User: The target is a response regulatory domain-containing protein from Bacteroidota.

Target sequence: MSIVQIIRVALIDDHDLLRGELCKCLESFGFQTIFEAENGKVALAKMEKCDTMPDVCILDVNMPVMNGIETAKFIKEKYPMIKILGFSINDDESDVLRMLQSGIDGYILKGADPDELKAALHVLYNGGRYFSPGVKEMAEQYFRDVH

Starting minibinder: MDPTEEMLAELNKMTKEELEKMLEAIQARWEEAKKAAESGDPGEIEWAKRVKKFGNTFNLGEIIFYIQFRIKQLAAQ

Structure prediction before any mutation:
């Protein structure tokens, strides 16, 4: 029996250099990065070719070509078992609500402590939901109203 | 050189103590911007958007995340 599980992640974010540094951070935490992508279109193309699917997609909201809201909808429709963690600078209520409506499982702000990201990934992998304090109230209200 | 590459190179040269001092200052400014963004006042909201940006290339939240990660790396050495 396996005692250790390696959580597989994908990182979808349009800021090339900071995305690369985030990949290093994720691997230092013991996560396996399956792929990284600069937008939703590239991410979906890579997912069609993956031999091993990610458990959690870390997904930026504002991206060119195909933004995070559109990407979340497509991933949930095609790969409903994959968890989606929004990871964005954007705490605008409209964008957070649209991401929630797209079926994301969590949302954290990019100013968060890296240990918050690590904890959020574990929560999502285990079937829970995680929201940064700055968006938590909006998320709780959303789930109260629609579930 | 890309301004983001230049900034990361400078951060990677800093000591843990220098990064901690920088982080404290930037986090205070980030928290001010978050509060202003929630105020409902258009002028405060616009100011918050400008404070959250650093130059034309990146956001303070991204830099805060990276600095925190770098501090943890140095503490583990």
């Amino acid at each position: 029996m396996s005692i250790v599980q390696i959580i597989r992640v994908a990182l979808i974010d349009d800021h090339d250099l900071l995305r690369g540094e985030l990949c290093k951070c994720l691997e230092s935490f013991g996560f396996q990065t399956i792929f990284e992508a600069e937008n939703g279109k590239v991410a979906l193309a890579k997912m069609e070719k993956c031999d091993t699917m990610p458990d959690v997609c870390i997904l930026d909201v504002n991206m060119p070509v195909m933004n995070g809201i559109e990407t979340a909808k497509f991933i949930k429709e095609k790969y409903p078992m994959i968890k989606i963690l929004g990871f964005s600078i954007n705490d605008d209520e409209s964008d957070v609500l649209r991401m929630l409506q797209s079926g994301i499982d969590g949302y954290i702000l990019k100013g968060a402590d890296p240990d918050e990201l690590k904890a959020a990934l574990h929560v999502l992998y285990n079937g829970g939901r995680y929201f940064s304090p700055g968006v938590k109230e909006m998320a709780e209200q959303y789930f109260r109203d629609v579930h | 050189m890309d301004p983001t590459e230049e900034m990361l190179a400078e951060l990677n040269k800093m000591t843990k103590e220098e990064l901690e001092k920088m982080l404290e200052a930037i986090q205070a400014r980030w928290e001010e911007a978050k509060k202003a963004a929630e105020s409902g006042d258009p002028g405060e909201i616009e100011w918050a958007k400008r404070v959250k940006k650093f130059g034309n290339t990146f956001n303070l939240g991204e830099i805060i995340f990276y600095i925190q990660f770098r501090i943890k790396q140095l503490a583990a050495q």

Expert: The structures and binding effects discussed here are all computed, not measured, and may be mistaken.

User: Round 1 is E5L, in the binder's first helix, where E5 rests against target L17. What happens?

Expert: Predicted binding is unchanged. L5 also rests against L17, while binder T4 loses its hydrogen bond to target H15. Leucine suits a nonpolar neighbor, but brings no net benefit here, so the start remains the running best.

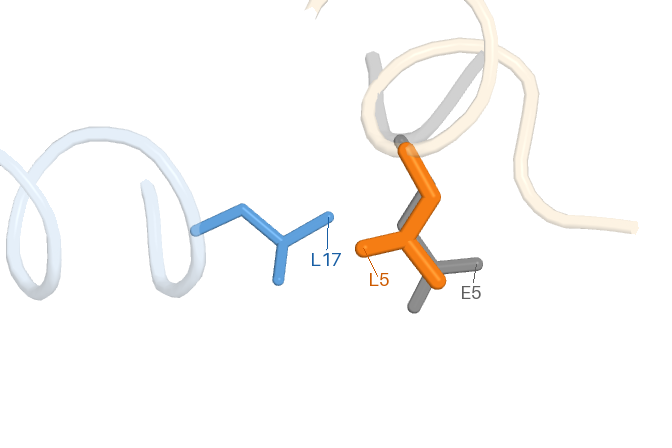
E5L beside target L17, with the old side chain gray, the new one orange and the target blue. Here and below, any dashes link polar atoms that lie close in one sampled model; only those that persist from model to model count as bonds in the text.

User: Round 2 is N59Q, at a binder loop residue that touches target I89. Does the extra length matter?

Expert: It scores about level with the start in silico and is dropped. Q59 moves to target H15 and L18, and binder L60 takes over at I89. Binder K52 gains a salt bridge to target D92, but T4 loses its hydrogen bond, so the changes may cancel.

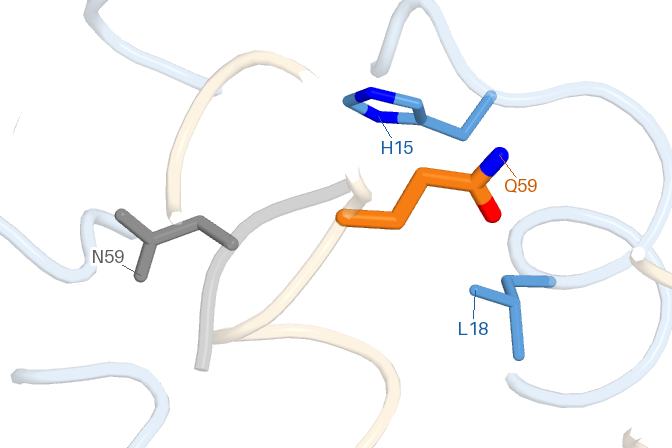
N59Q with target H15 and L18, the old binder overlaid on the new pose.

User: Binder K52, also in a loop, forms a salt bridge with target D91. What about K52R in round 3?

Expert: Predicted binding holds steady, and the swap is not kept. R52 only grazes target N90 and D91, which suggests that the original bridge contributes little.

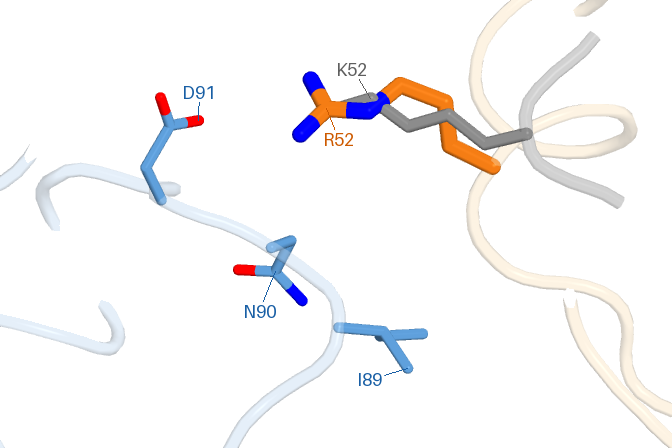
K52R near target I89, N90 and D91.

User: Round 4 tries N59D, putting a charge on the binder residue next to target I89. Any effect?

Expert: The design performs much like the start in silico, so N59 stays. Aspartate, nearly the same shape, keeps the I89 contact, and its charge seems to be tolerated.

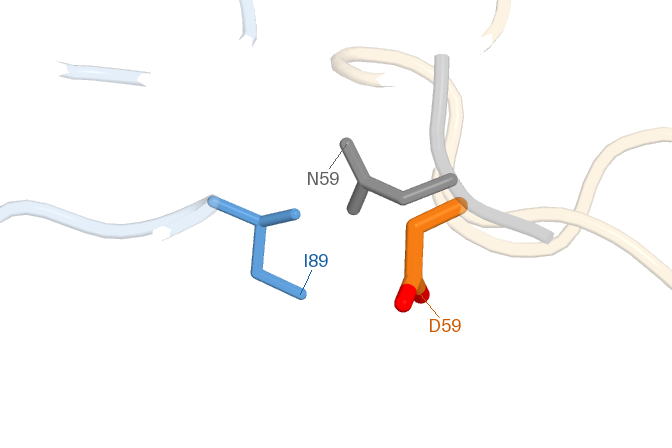
N59D against target I89.

User: In round 5, T57R replaces a binder loop residue that just brushes target H15. How does it fare?

Expert: No change in binding is predicted, and the start stays in place. R57 finds no lasting partner, so this position probably lies at the interface's margin.

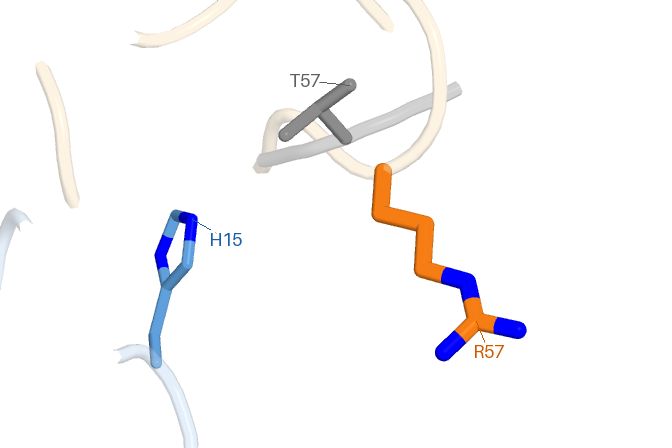
T57R near target H15.

User: Round 6 is K72D, in the binder's fourth helix. K72 bridges to target D113 and D115 and leans on P114. What follows?

Expert: This is expected to be a far weaker binder and is discarded. No reliable bound arrangement emerges, so its contacts cannot be read. The likely cause is that an acid facing two target acids turns attraction into repulsion.

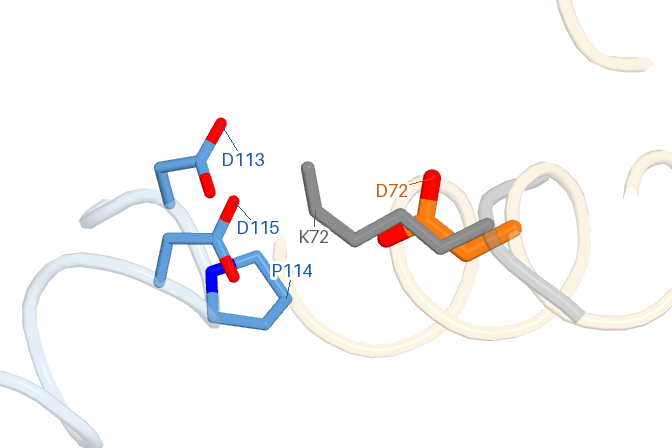
K72D with target D113, P114 and D115.

User: Round 7 returns to binder E5, beside target L17, with E5F. What does a ring do there?

Expert: It leaves predicted binding about where it was and is not adopted. F5 hardly reaches L17, so its added nonpolar surface apparently goes unused.

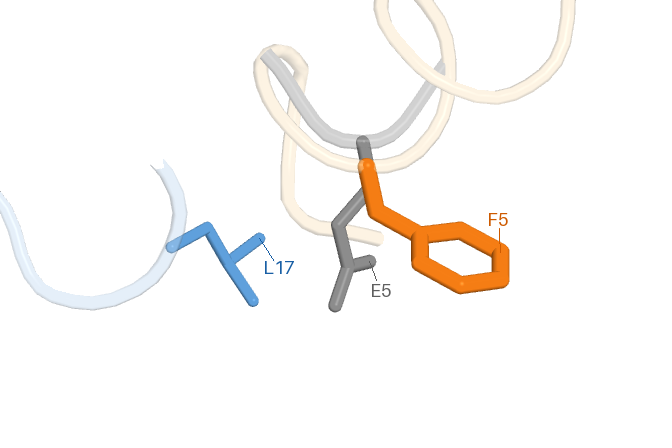
E5F near target L17.

User: Round 8 is E38K, in the binder's second helix. E38 has no consistent contact with the target. Does reversing its charge matter?

Expert: The swap is predicted to strengthen binding, and this design becomes the running best. K38 forms a salt bridge with target D91. A positive side chain plausibly suits that acidic loop better than a negative one.

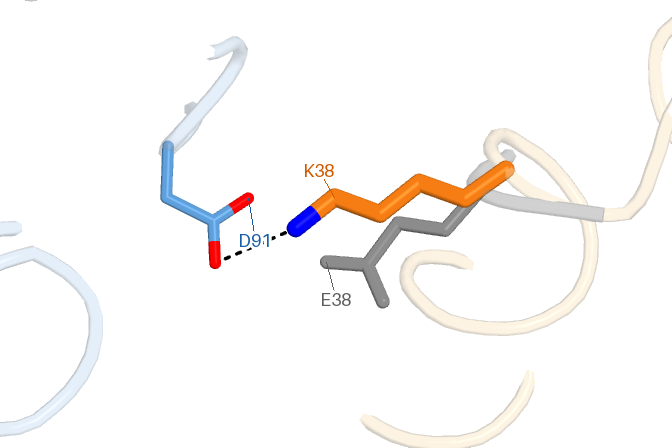
E38K with target D91, the old binder overlaid on the new pose.

User: Round 9 changes that same lysine, the partner of target D91, with K38F. What is the result?

Expert: It underperforms the running best in silico, so K38 stays. F38 has no stable partner, and binder N59 shifts from target I89 to H15. Neither glutamate nor phenylalanine can pair with D91, supporting the idea that positive charge is what helps.

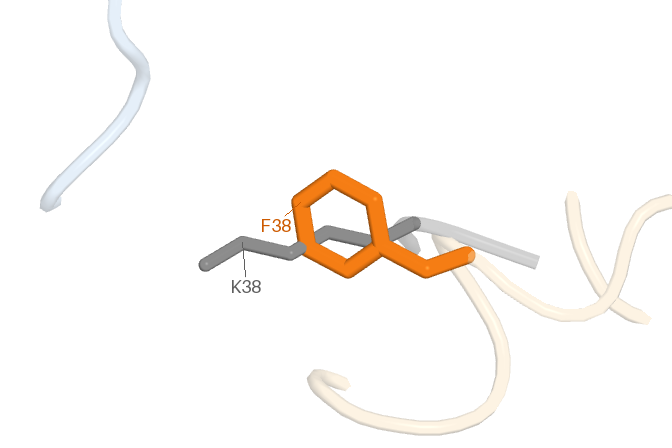
K38F, with the old binder overlaid on the new pose and no target residue close enough to draw.

User: Round 10 combines E31A+N59Y+Y66I. Binder E31, in the second helix, has no regular target contact, N59 touches target I89, and Y66, in the fourth helix, touches target E21. How do they do together?

Expert: The combination outperforms the running best in silico, and all three are carried forward. A31 remains out of contact, Y59 lies against I89, and I66 meets target L18 as well as E21. Binder G61 gains a backbone hydrogen bond with target G111 and binder E62 reaches I89, while binder T4 and L8 leave L18. Closer seating of the fourth helix could explain the gain, but no single swap can be credited.

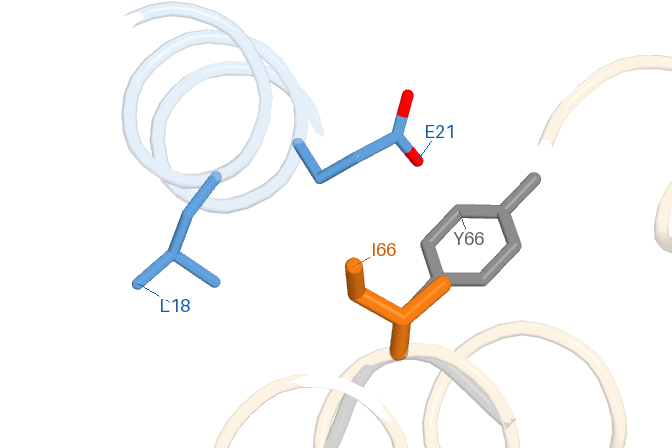
Y66I with target L18 and E21.

User: Round 11 is E62L, in the fourth helix. Binder E62 hydrogen-bonds to target H15, forms a salt bridge with K110 and touches L18 and I89, but lies near the like-charged D13. How does leucine compare?

Expert: Predicted binding is reduced, and E62 is retained. L62 touches L18 and K110 but can make neither polar bond. The binder shifts, losing the G61 backbone bond and the contacts of F58 with target H15 and Y59 with I89. Glutamate's bonds seem to outweigh any repulsion from D13.

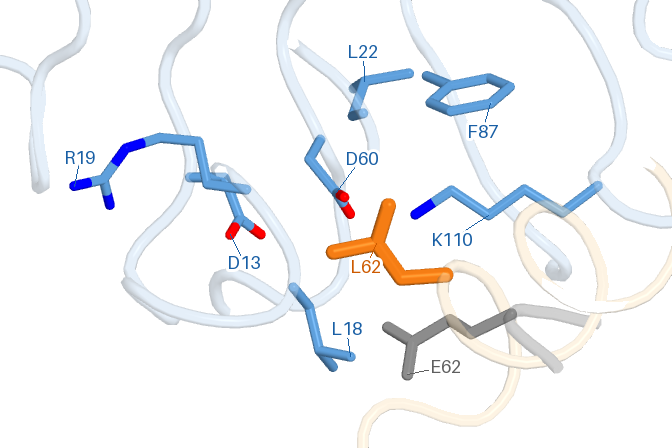
E62L among target D13, L18, R19, L22, D60, F87 and K110.

User: Round 12 tries E62D, a shorter acid at that position between target H15 and K110. What changes?

Expert: It scores far below the running best in silico and is set aside. D62 keeps the hydrogen bond and salt bridge, but no longer lies snugly against I89 and K110. Binder G61 and Q68 both lose their bonds to target G111. Perhaps the shorter acid holds its partners only by pulling the helix out of place, so both length and charge appear to matter.

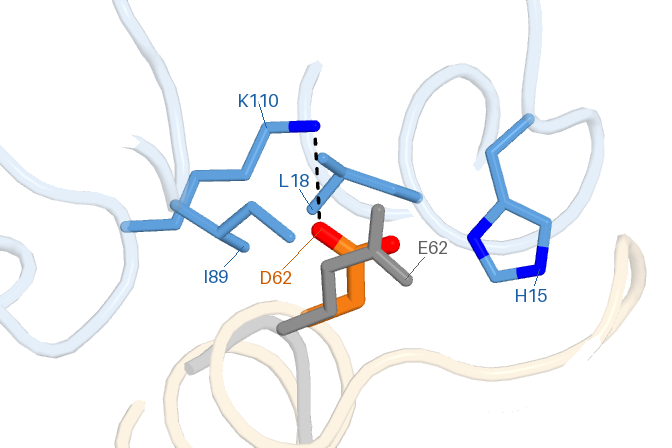
E62D with target H15, L18, I89 and K110.

User: Round 13 is Q68R, further along that helix. Binder Q68 hydrogen-bonds to the backbone of target G111 and A112 and touches D113 and P114. What does arginine do?

Expert: It is predicted to weaken binding, so Q68 remains. R68 gains a salt bridge with D113 and keeps the G111 bond, but loses the one to A112, while binder K72 leaves P114. Glutamine's fit to this loop's backbone may be worth more than an added charge pair.

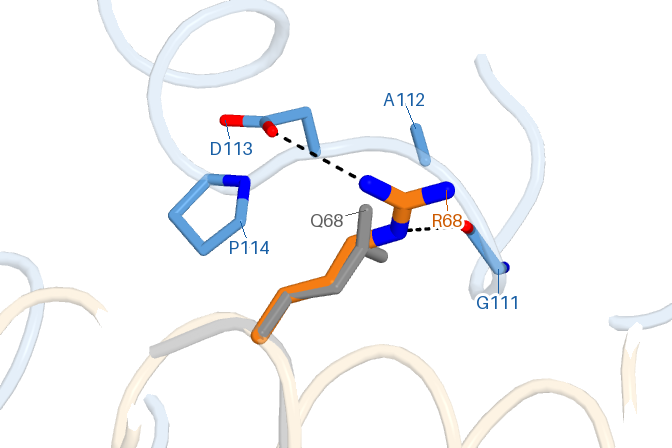
Q68R beside target G111, A112, D113 and P114.

User: Round 14 is I26V, in the binder's second helix, where I26 makes no sustained target contact. What is predicted?

Expert: This is expected to be a stronger binder, and it becomes the running best. V26 also stays clear of the target, while binder K72 trades target D113 and P114 for F29. These contacts do not explain the gain, though the binder's helices might settle differently around a smaller side chain.

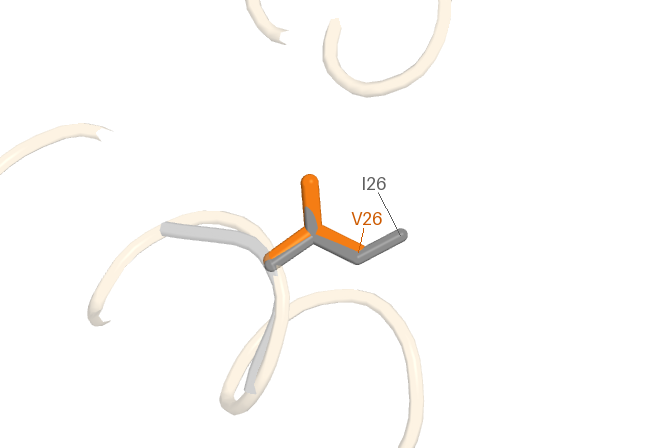
I26V, with no target residue close enough to draw.

User: Round 15 repeats E5L on the current design, where binder E5 still touches target L17. What happens this time?

Expert: Predicted binding is improved, and L5 joins the running best. It keeps the L17 contact, binder W30 now meets target L109 and G111, and K72 leaves F29 and regains D113. The same swap was neutral in round 1, so its value seems to depend on the surrounding design, possibly through a small adjustment in how the binder sits.

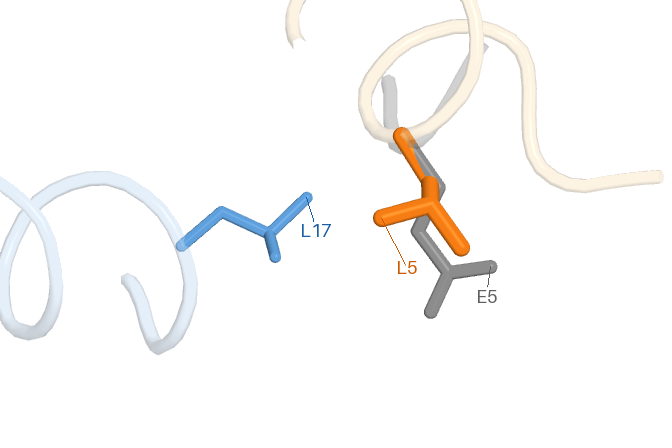
E5L against target L17.

User: Round 16 is G61Y, in the fourth helix. Binder G61 shares a backbone hydrogen bond with target G111. How does a large side chain fare?

Expert: It underperforms by a wide margin in silico, and glycine stays. Y61 hydrogen-bonds to target H15 and touches L18, I89 and K110, but the G111 bond disappears, as do binder L5's contact with L17 and W30's with L109. The ring probably crowds the site E62 uses and prevents the backbones from approaching closely.

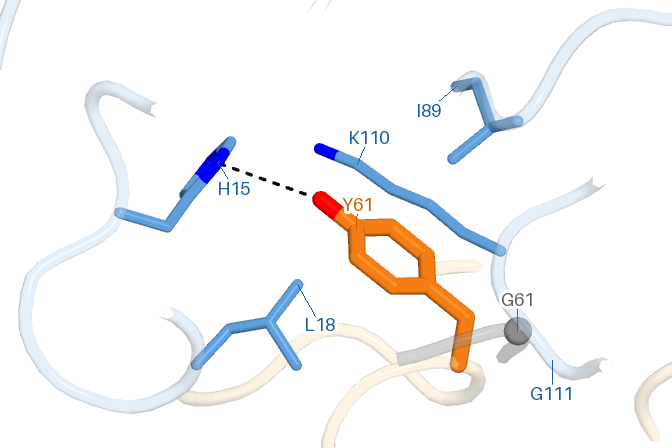
G61Y with target H15, L18, I89, K110 and G111.

User: Round 17 is F58L+Q68L+K72R. Binder F58, in the loop, lies against target H15 and L17, Q68 bonds to the G111 and A112 backbone, and K72 bridges D113 and D115. What is the combined effect?

Expert: Predicted binding is sharply reduced, and none of these is kept. L58 holds only H15, L68 touches P114 without hydrogen bonding, and R72 bridges only D115 while touching target F29. Each position gives something up, so the loss cannot be assigned to any one swap.

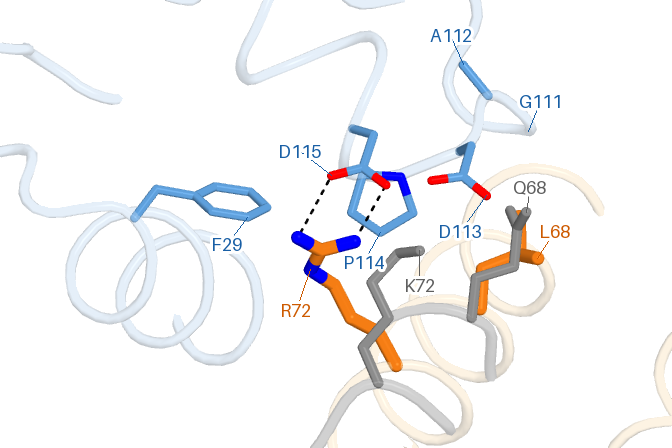
Q68L+K72R with target F29, G111, A112, D113, P114 and D115.

User: Round 18 is F65Y. Binder F65, in the fourth helix, nestles among target L22, C25, F87, P114 and L117. Does a hydroxyl make a difference?

Expert: This is expected to be a much weaker binder, so F65 is kept. Y65 occupies the same pocket but exchanges L117 for K110, and binder W30 loses target L109 and G111. The nonpolar pocket likely offers the hydroxyl neither room nor a hydrogen-bond partner.

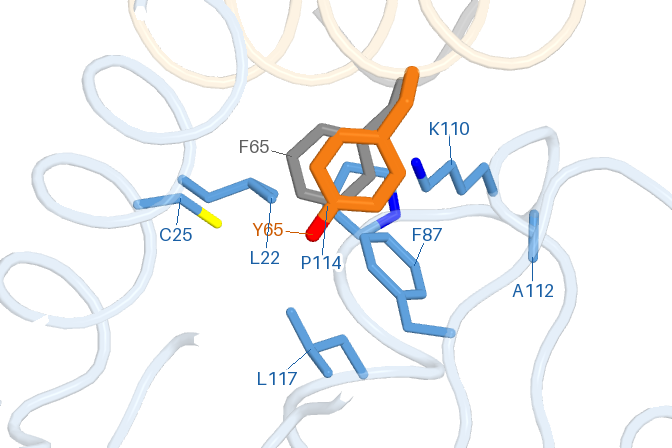
F65Y among target L22, C25, F87, K110, A112, P114 and L117.

User: Round 19 is F58H, changing the binder ring that covers target H15 and L17. How does it compare?

Expert: It scores well below the running best in silico and is dropped. H58 keeps L17 but loses H15, and binder L5 and W30 lose their target contacts too. A smaller, more polar ring presumably covers this patch less well.

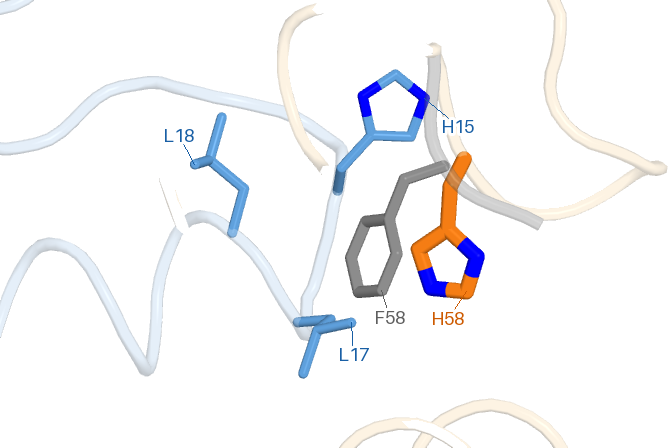
F58H with target H15, L17 and L18.

User: Which design is best overall, and what does this target want?

Expert: The best comes from round 15, carries E5L+I26V+E31A+E38K+N59Y+Y66I, and is predicted to bind far more strongly than the start.

Its sequence: MDPTLEMLAELNKMTKEELEKMLEAVQARWAEAKKAAKSGDPGEIEWAKRVKKFGNTFYLGEIIFIIQFRIKQLAAQ

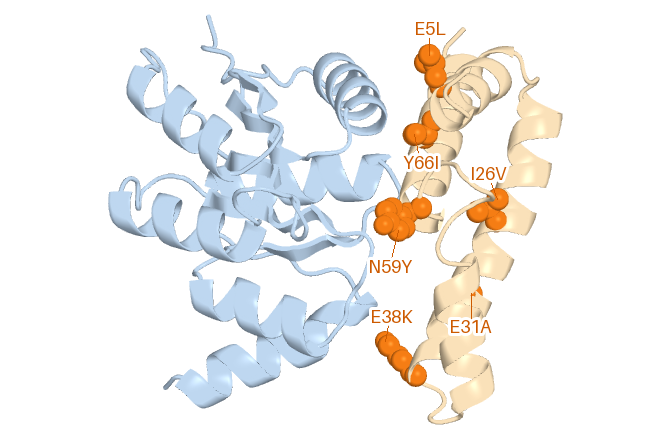
The final complex, target pale blue and binder pale orange, with side chains that differ from the start as orange spheres.

The predictions favor an interface built on the binder's fourth helix and the loop before it. That means phenylalanine at 65 in the target's nonpolar pocket, phenylalanine at 58 over target H15 and L17, and glycine at 61 for close approach to G111. They also favor glutamate at 62 to reach target H15 and K110, glutamine at 68 for the G111 and A112 backbone, and lysines at 38 and 72 facing target D91 and the D113 and D115 pair.

Around that core, binder L5 and V26 help in context, while A31, Y59 and I66 are supported only as a group. The predictions argue against an acid at 72, bulk at 61, more polar rings at 58 or 65, arginine at 68, and a shorter or nonpolar side chain at 62.